# Covering a greasy patch ringed by charge: a nanobody against a DUF952 domain

The difficulty with this site is that it asks for two kinds of chemistry at once. The target is a DUF952 domain-containing protein from the Microgenomates group. Part of its surface is hydrophobic, with Leu18, Tyr20, Ala22, Leu26 and Pro86 close together. Around that patch lie charged residues: Glu27, Arg28 and Glu29 on one side, Glu67 and Glu71 on another. A binder has to bury the first group without leaving the second badly matched.

Target: MKVFHLVRKDDWEKRKDLEYYAPPSLEREGFIHCSTVGQVLATASRRFSGVTDLLILIVNSDKVPTEIVYEDLRGTGEKHPHIYGPLSREAIEKVIAFLCDKDGEFTSLPIELDKYD

The binder is a nanobody, a single antibody domain that reaches its target mostly through three loops, CDR1, CDR2 and CDR3. Residues are numbered straight along the chain, not by an antibody scheme.

Starting nanobody: QVQLQESGGGLVQPGGSLRLSCAASGFTRGIHEYGWFRQAPGKEREFVAASNPFFGSTNYADSVKGRFTISTDNAKNTVYLQMNSLNSGDTAVYYCAAGYFSLVIRTRAEEYKYWGQGTQVTVSS

Everything said here about structure or binding comes from computed predictions; none of it was measured.

In the starting model, CDR1 handled the polar side. Arg29 formed a salt bridge with target Glu67, and the His32 side chain hydrogen-bonded to the backbone of target Tyr84. CDR2 placed Phe54 against Tyr20, Thr66 and Pro86, with Phe55 also on Tyr20. In CDR3, Tyr100 lay along target residues 27 to 30, Phe101 sat among Ala22, Leu26 and Pro86, and Leu103 touched Ala22. Each mutant below was compared with the incumbent, meaning the best design up to that point.

## CDR3 at positions 100, 103 and 106

The first mutant carried two CDR3 replacements, Y100G and L103K. It seems that this variant binds the target much less strongly than the incumbent, going by the prediction. Tyr100 had covered Glu27, Arg28, Glu29 and Gly30 of the target, whereas Gly100 only grazed Leu26 and Glu27. Lys103 gave up the contact with Ala22, though its side chain gained a hydrogen bond to the backbone of Tyr20. Losing the large aromatic side chain at 100 probably hurt, but the two replacements were never separated, so the blame can't be divided. The starting design stayed the incumbent.

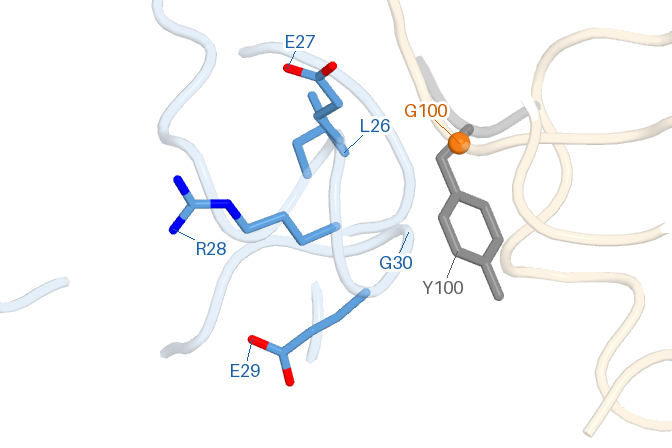
Close-up of Y100G, with the old side chain in gray, the new one in orange and target residues Leu26, Glu27, Arg28, Glu29 and Gly30 in blue. In every panel, a dashed line is a polar contact in that particular model; only those that persist from model to model count as bonds in the text.

Next came R106P, near the end of CDR3. Predicted binding after this replacement was worse than that of the incumbent. Arg106 had been only marginally close to target Glu27, and Pro106 made no lasting contact at all. In CDR1, Phe27 also lost its packing on target Tyr84. One plausible reason is the loss of a positive charge near an acidic residue, although the original contact was so slight that this is a tentative reading. The incumbent was unchanged.

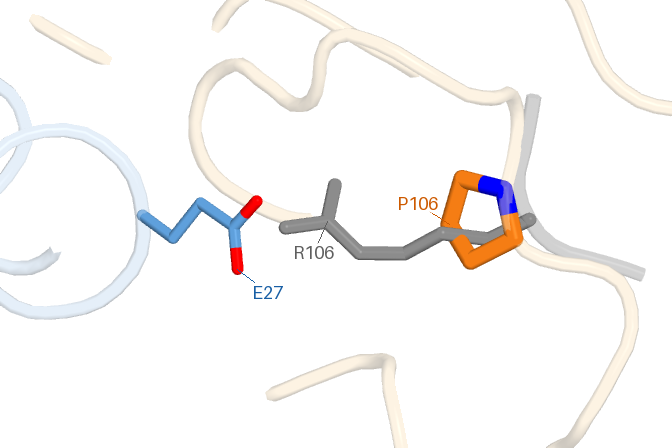
Close-up of R106P, with target residue Glu27.

L103Y went back to position 103, this time alone. With the incumbent as the baseline, it was predicted to raise affinity for the target. Leu103 had packed only on Ala22. Tyr103 packed on both Leu18 and Ala22, and its side chain hydrogen-bonded to the backbone of Tyr20 and Ala22. Tyrosine probably suits this spot because it is large and aromatic yet carries a polar hydroxyl, so it can cover hydrophobic neighbors and still satisfy exposed backbone. L103Y was carried forward as the new incumbent.

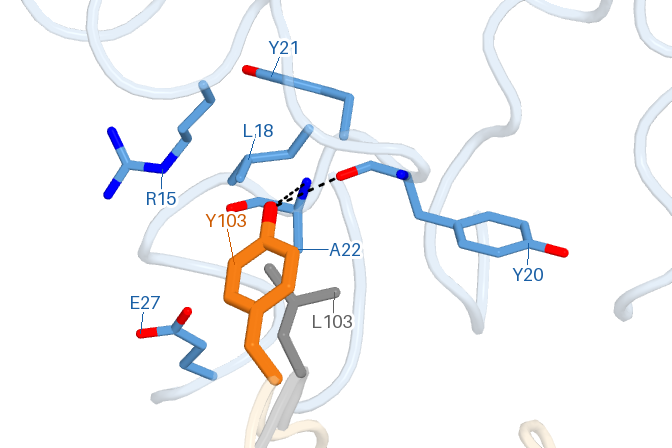
Close-up of L103Y, with target residues Arg15, Leu18, Tyr20, Tyr21, Ala22 and Glu27.

## CDR2 at positions 57, 53 and 52

S57I replaced a small polar residue in CDR2 with a bulky hydrophobic one. Versus the incumbent, this variant is probably the weaker binder, according to the model. Neither Ser57 nor Ile57 had a steady contact with the target. The only recorded change was elsewhere, where the Lys113 side chain picked up a hydrogen bond to the backbone of target Arg28. A gained contact alongside a poorer prediction means the contacts don't account for this one. The L103Y design remained the incumbent.

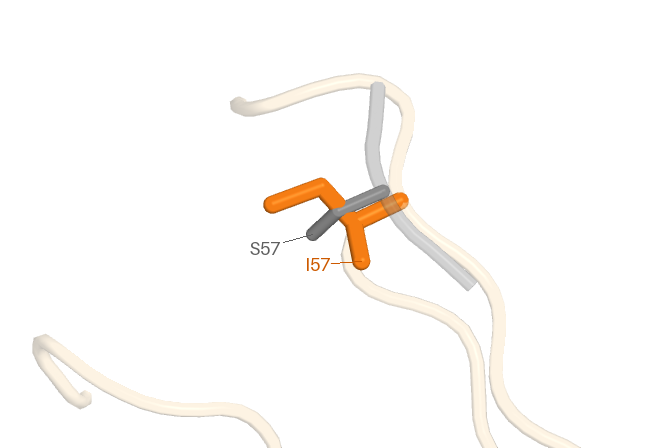
Close-up of S57I, where no target residue is close enough to be drawn.

P53L, right beside Phe54, was also in CDR2. Compared with the incumbent, it was predicted to enhance affinity for the target. Pro53 had not touched the target, and neither did Leu53, while the rest of the interface stayed as it was. Proline is stiffer than leucine, so the replacement may have altered how the loop holds itself, but the contacts offer no evidence either way. P53L joined L103Y in the incumbent.

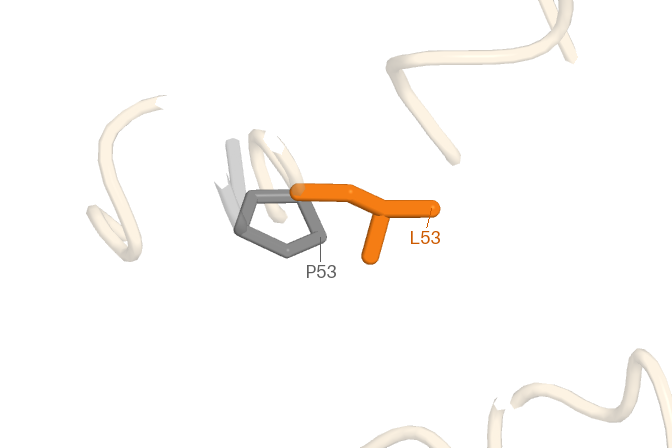
Close-up of P53L, where no target residue is close enough to be drawn.

The following mutant paired N52H in CDR2 with Y100F in CDR3. It seems that the double variant binds the target more strongly than the incumbent, again as a prediction. Residue 52 had no steady target contact as asparagine or as histidine. Phe100 packed on the same Glu27, Arg28, Glu29 and Gly30 that Tyr100 had covered. The ring therefore did its job without the hydroxyl, but nothing here shows which replacement brought the gain. Both were carried forward, alongside L103Y and P53L.

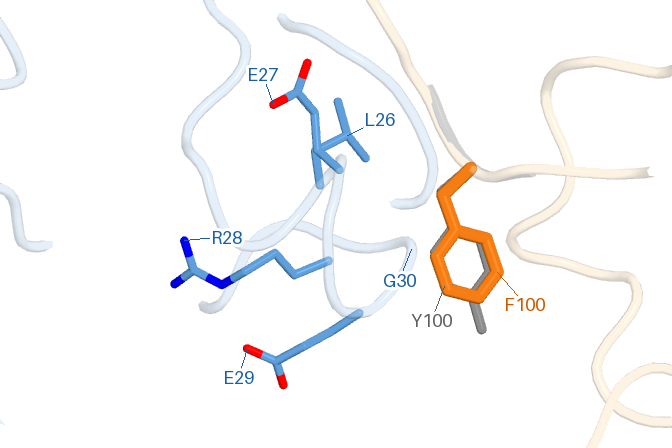
Close-up of Y100F, with target residues Leu26, Glu27, Arg28, Glu29 and Gly30.

## The aromatic positions 100, 101 and 54

F100Y and F101A were then made together in CDR3. Binding after this pair was predicted to be far worse than that of the incumbent. Tyr100 kept every contact that Phe100 had made. Ala101 still reached Leu26 and Pro86 but lost Ala22, and neighboring Ser102 came to rest on Glu27. The shrunken side chain at 101 is the likelier culprit, since it gave up hydrophobic contact, though this mutant alone doesn't prove it. The incumbent stood.

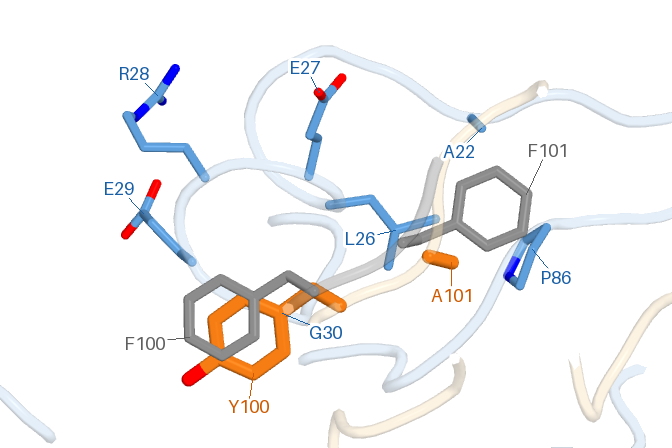
Close-up of F100Y and F101A, with target residues Ala22, Leu26, Glu27, Arg28, Glu29, Gly30 and Pro86.

F54L exchanged one hydrophobic residue for another in CDR2. With the incumbent as the baseline, it was predicted to lower affinity for the target. Phe54 had spanned Tyr20, Thr66 and Pro86, and Leu54 held on to Pro86 alone. Leucine is greasy enough for this spot, but it is smaller and has no aromatic ring, which probably left part of the surface uncovered. Phe54 was kept.

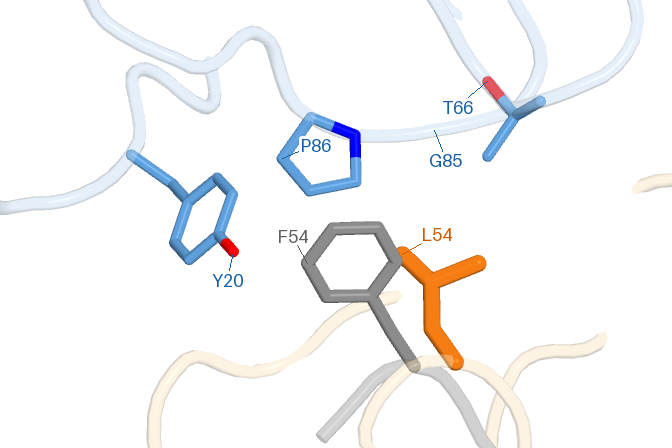
Close-up of F54L, with target residues Tyr20, Thr66, Gly85 and Pro86.

## Position 102, beside Glu27

S102R put a positive charge in CDR3 close to target Glu27. Versus the incumbent, the variant is probably an equally good binder, by the model's estimate. Ser102 had no steady contact, while Arg102 packed on Glu27 and formed a salt bridge with it. That looks like a clear gain on paper. A possible explanation for the flat result is that the new charge pair was offset by the cost of stripping water from both partners. The incumbent kept Ser102.

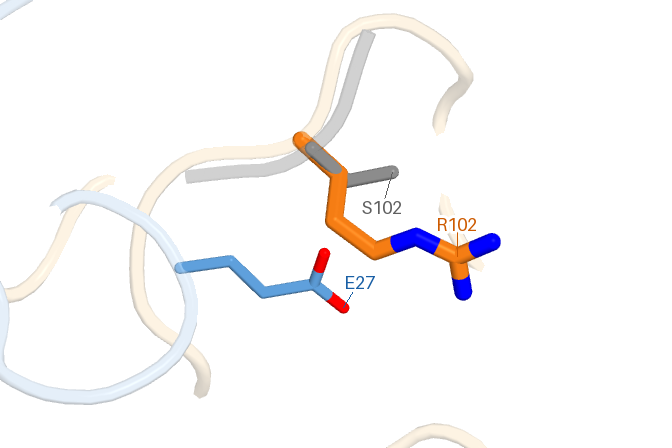
Close-up of S102R, with target residue Glu27.

S102Y tried an aromatic side chain at the same place. Compared with the incumbent, it was predicted to reduce affinity for the target. Tyr102 did pack on Glu27, where Ser102 had made no steady contact. Unlike arginine, however, tyrosine brings no positive charge to answer the glutamate, which may be why the extra contact didn't pay. Ser102 stayed.

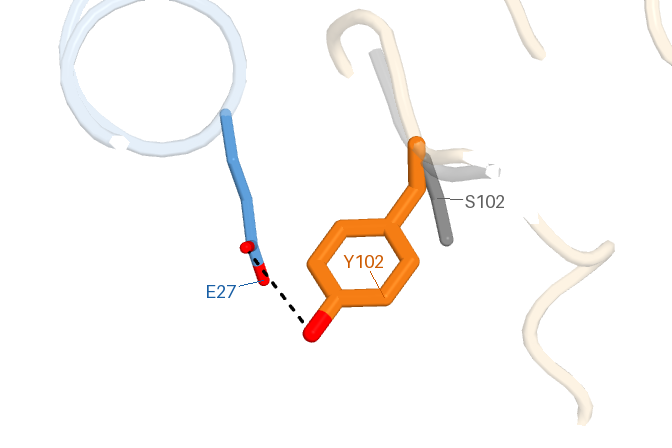
Close-up of S102Y, with target residue Glu27.

## Positions 54, 101 and 100 again

F54I and F101L changed both loops at once. It seems that this variant binds the target much less strongly than the incumbent, as modelled. Ile54 kept only Pro86, losing Tyr20 and Thr66. Leu101 kept Leu26 and Pro86 but lost Ala22. Two aromatic rings had been traded for smaller aliphatic side chains, which probably thinned the hydrophobic cover, but the pair doesn't say how much each contributed. Neither was carried forward.

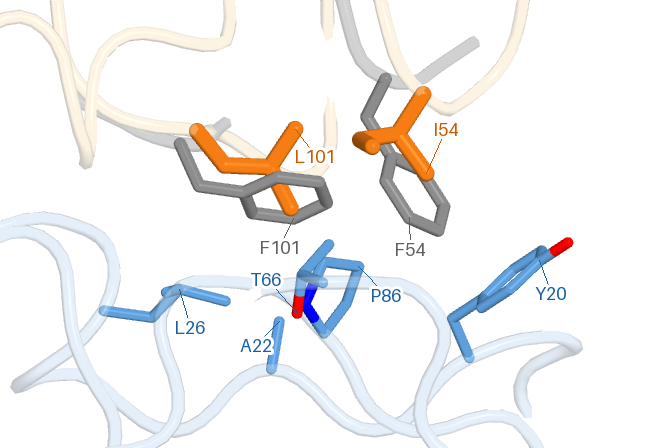
Close-up of F101L and F54I, with target residues Tyr20, Ala22, Leu26, Thr66 and Pro86.

F101L was then made by itself. Predicted binding after this single replacement was far worse than that of the incumbent. As before, Leu101 stayed on Leu26 and Pro86 and lost Ala22. So this position was costly even with Phe54 intact. The drop looks large for one lost contact, and the likeliest reason is that leucine fills less of the space the phenylalanine ring had occupied. Phe101 remained.

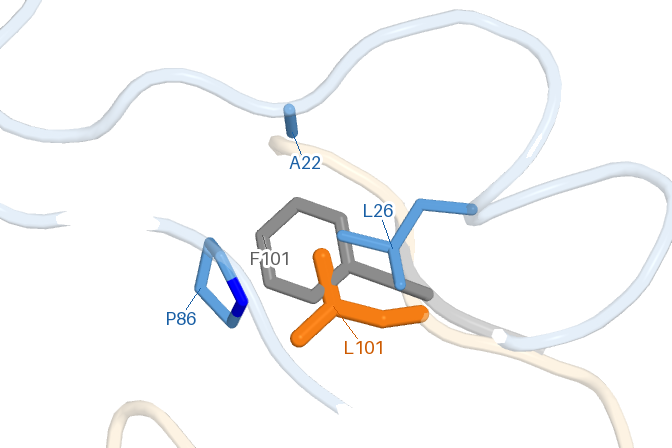
Close-up of F101L, with target residues Ala22, Leu26 and Pro86.

F54L returned in company with F100Y. With the incumbent as the baseline, the pair was predicted to lower affinity for the target. Leu54 again kept only Pro86, and Tyr100 matched the contacts of Phe100 on Glu27, Arg28, Glu29 and Gly30. Since F54L had already been unfavorable alone, it probably explains much of this result, leaving the effect of the hydroxyl at 100 unresolved. The incumbent was unchanged.

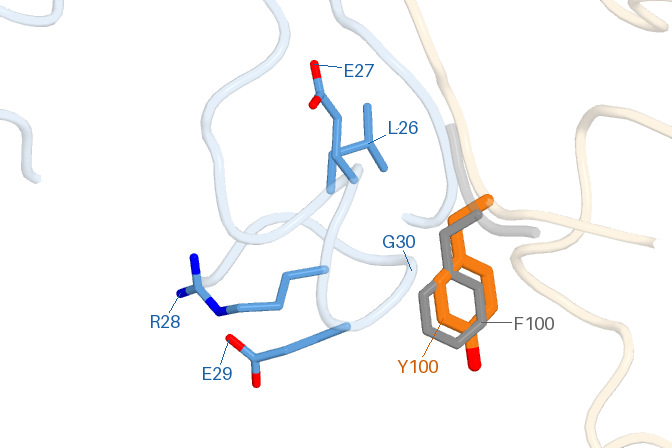
Close-up of F100Y, with target residues Leu26, Glu27, Arg28, Glu29 and Gly30.

## CDR1 at position 30, and the middle of CDR3

G30N in CDR1 was combined with S102D in CDR3. Versus the incumbent, this variant is probably the weaker binder, the model suggests. The binder's Gly30 had made only marginal contact. Asn30 packed on target Gly30 and Tyr84, and its side chain hydrogen-bonded to the backbone of Glu29. Binder Arg29 also gained a salt bridge with Glu71. Against those gains, Asp102 set a negative charge near Glu27, and that repulsion may have outweighed them. G30N was never tested alone, so its own effect is unknown.

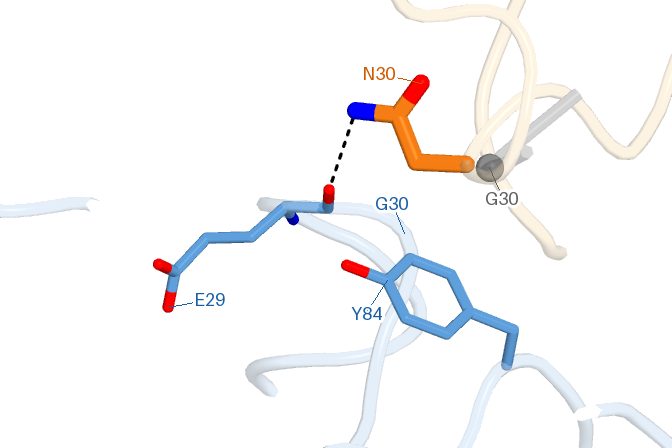
Close-up of G30N, with target residues Glu29, Gly30 and Tyr84.

F101I placed a branched aliphatic side chain at 101. Compared with the incumbent, it was predicted to reduce affinity for the target sharply. Phe101 had touched Ala22, Leu26 and Pro86, and Ile101 kept only Leu26. Ser102 gained contact with Glu27, but in CDR1 Phe27 lost its packing on Tyr84 and His32 lost its hydrogen bond there. Isoleucine, smaller and not aromatic, probably couldn't fill the space that phenylalanine had. Phe101 was retained.

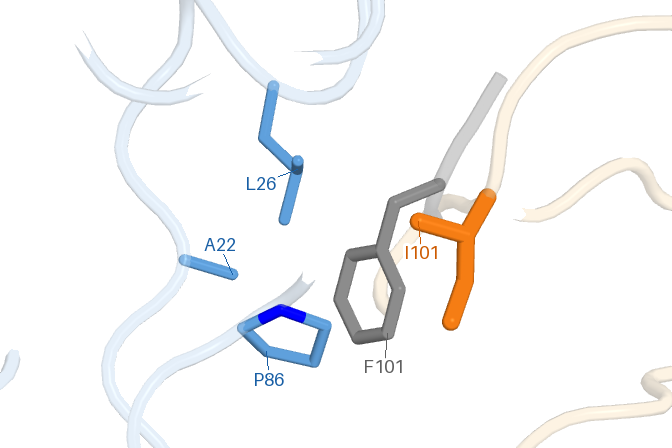
Close-up of F101I, with target residues Ala22, Leu26 and Pro86.

The best design overall was therefore the one carrying N52H, P53L, Y100F and L103Y, predicted to bind far better than the starting nanobody.

Final nanobody: QVQLQESGGGLVQPGGSLRLSCAASGFTRGIHEYGWFRQAPGKEREFVAASHLFFGSTNYADSVKGRFTISTDNAKNTVYLQMNSLNSGDTAVYYCAAGFFSYVIRTRAEEYKYWGQGTQVTVSS

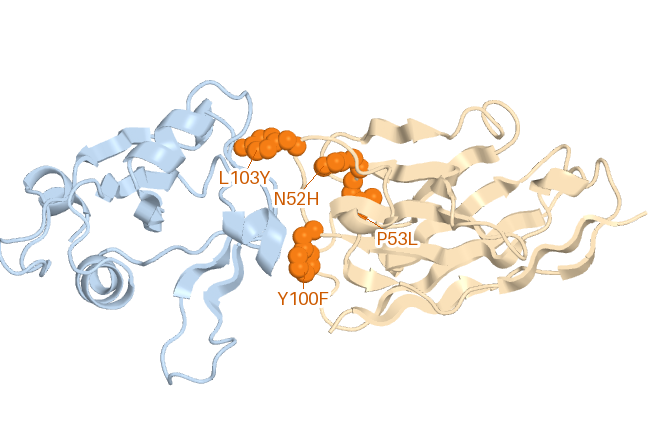
The whole final complex, with the target in pale blue, the binder in pale orange and the side chains that differ from the start as orange spheres.

## What this target wants from a binder

The predictions favor a binder that covers the hydrophobic patch with large aromatic side chains. Position 101 is the most demanding. Phenylalanine there reaches Ala22, Leu26 and Pro86, and leucine or isoleucine alone was enough to cause a large predicted loss. Alanine fared just as badly, though only alongside F100Y. Position 54 also favors phenylalanine, which spans Tyr20, Thr66 and Pro86. Leucine fell short there, and isoleucine was seen only in combination.

Position 103 favors tyrosine, which packs on the patch and hydrogen-bonds to the backbone of Tyr20 and Ala22. Position 100 appears to want an aromatic ring over target residues 27 to 30. Glycine was tried only with L103K, and the choice between phenylalanine and tyrosine was never isolated.

On the charged side, Arg29 pairs with Glu67 and His32 bonds to the backbone of Tyr84. Both are sensible to keep, though neither was tested by replacement. Near Glu27, serine or arginine at 102 looks acceptable, tyrosine less so, and aspartate is best avoided on charge grounds, with the caveat that it came with G30N. Keeping Arg106 is also favored over proline.

Residues that never touch the target still deserve attention. P53L helped and S57I hurt without any contact to explain it, and N52H arrived in a favorable pair. The broader lesson is that a new contact is not automatically a gain, whereas shrinking a well-buried aromatic on this surface was predicted to be costly.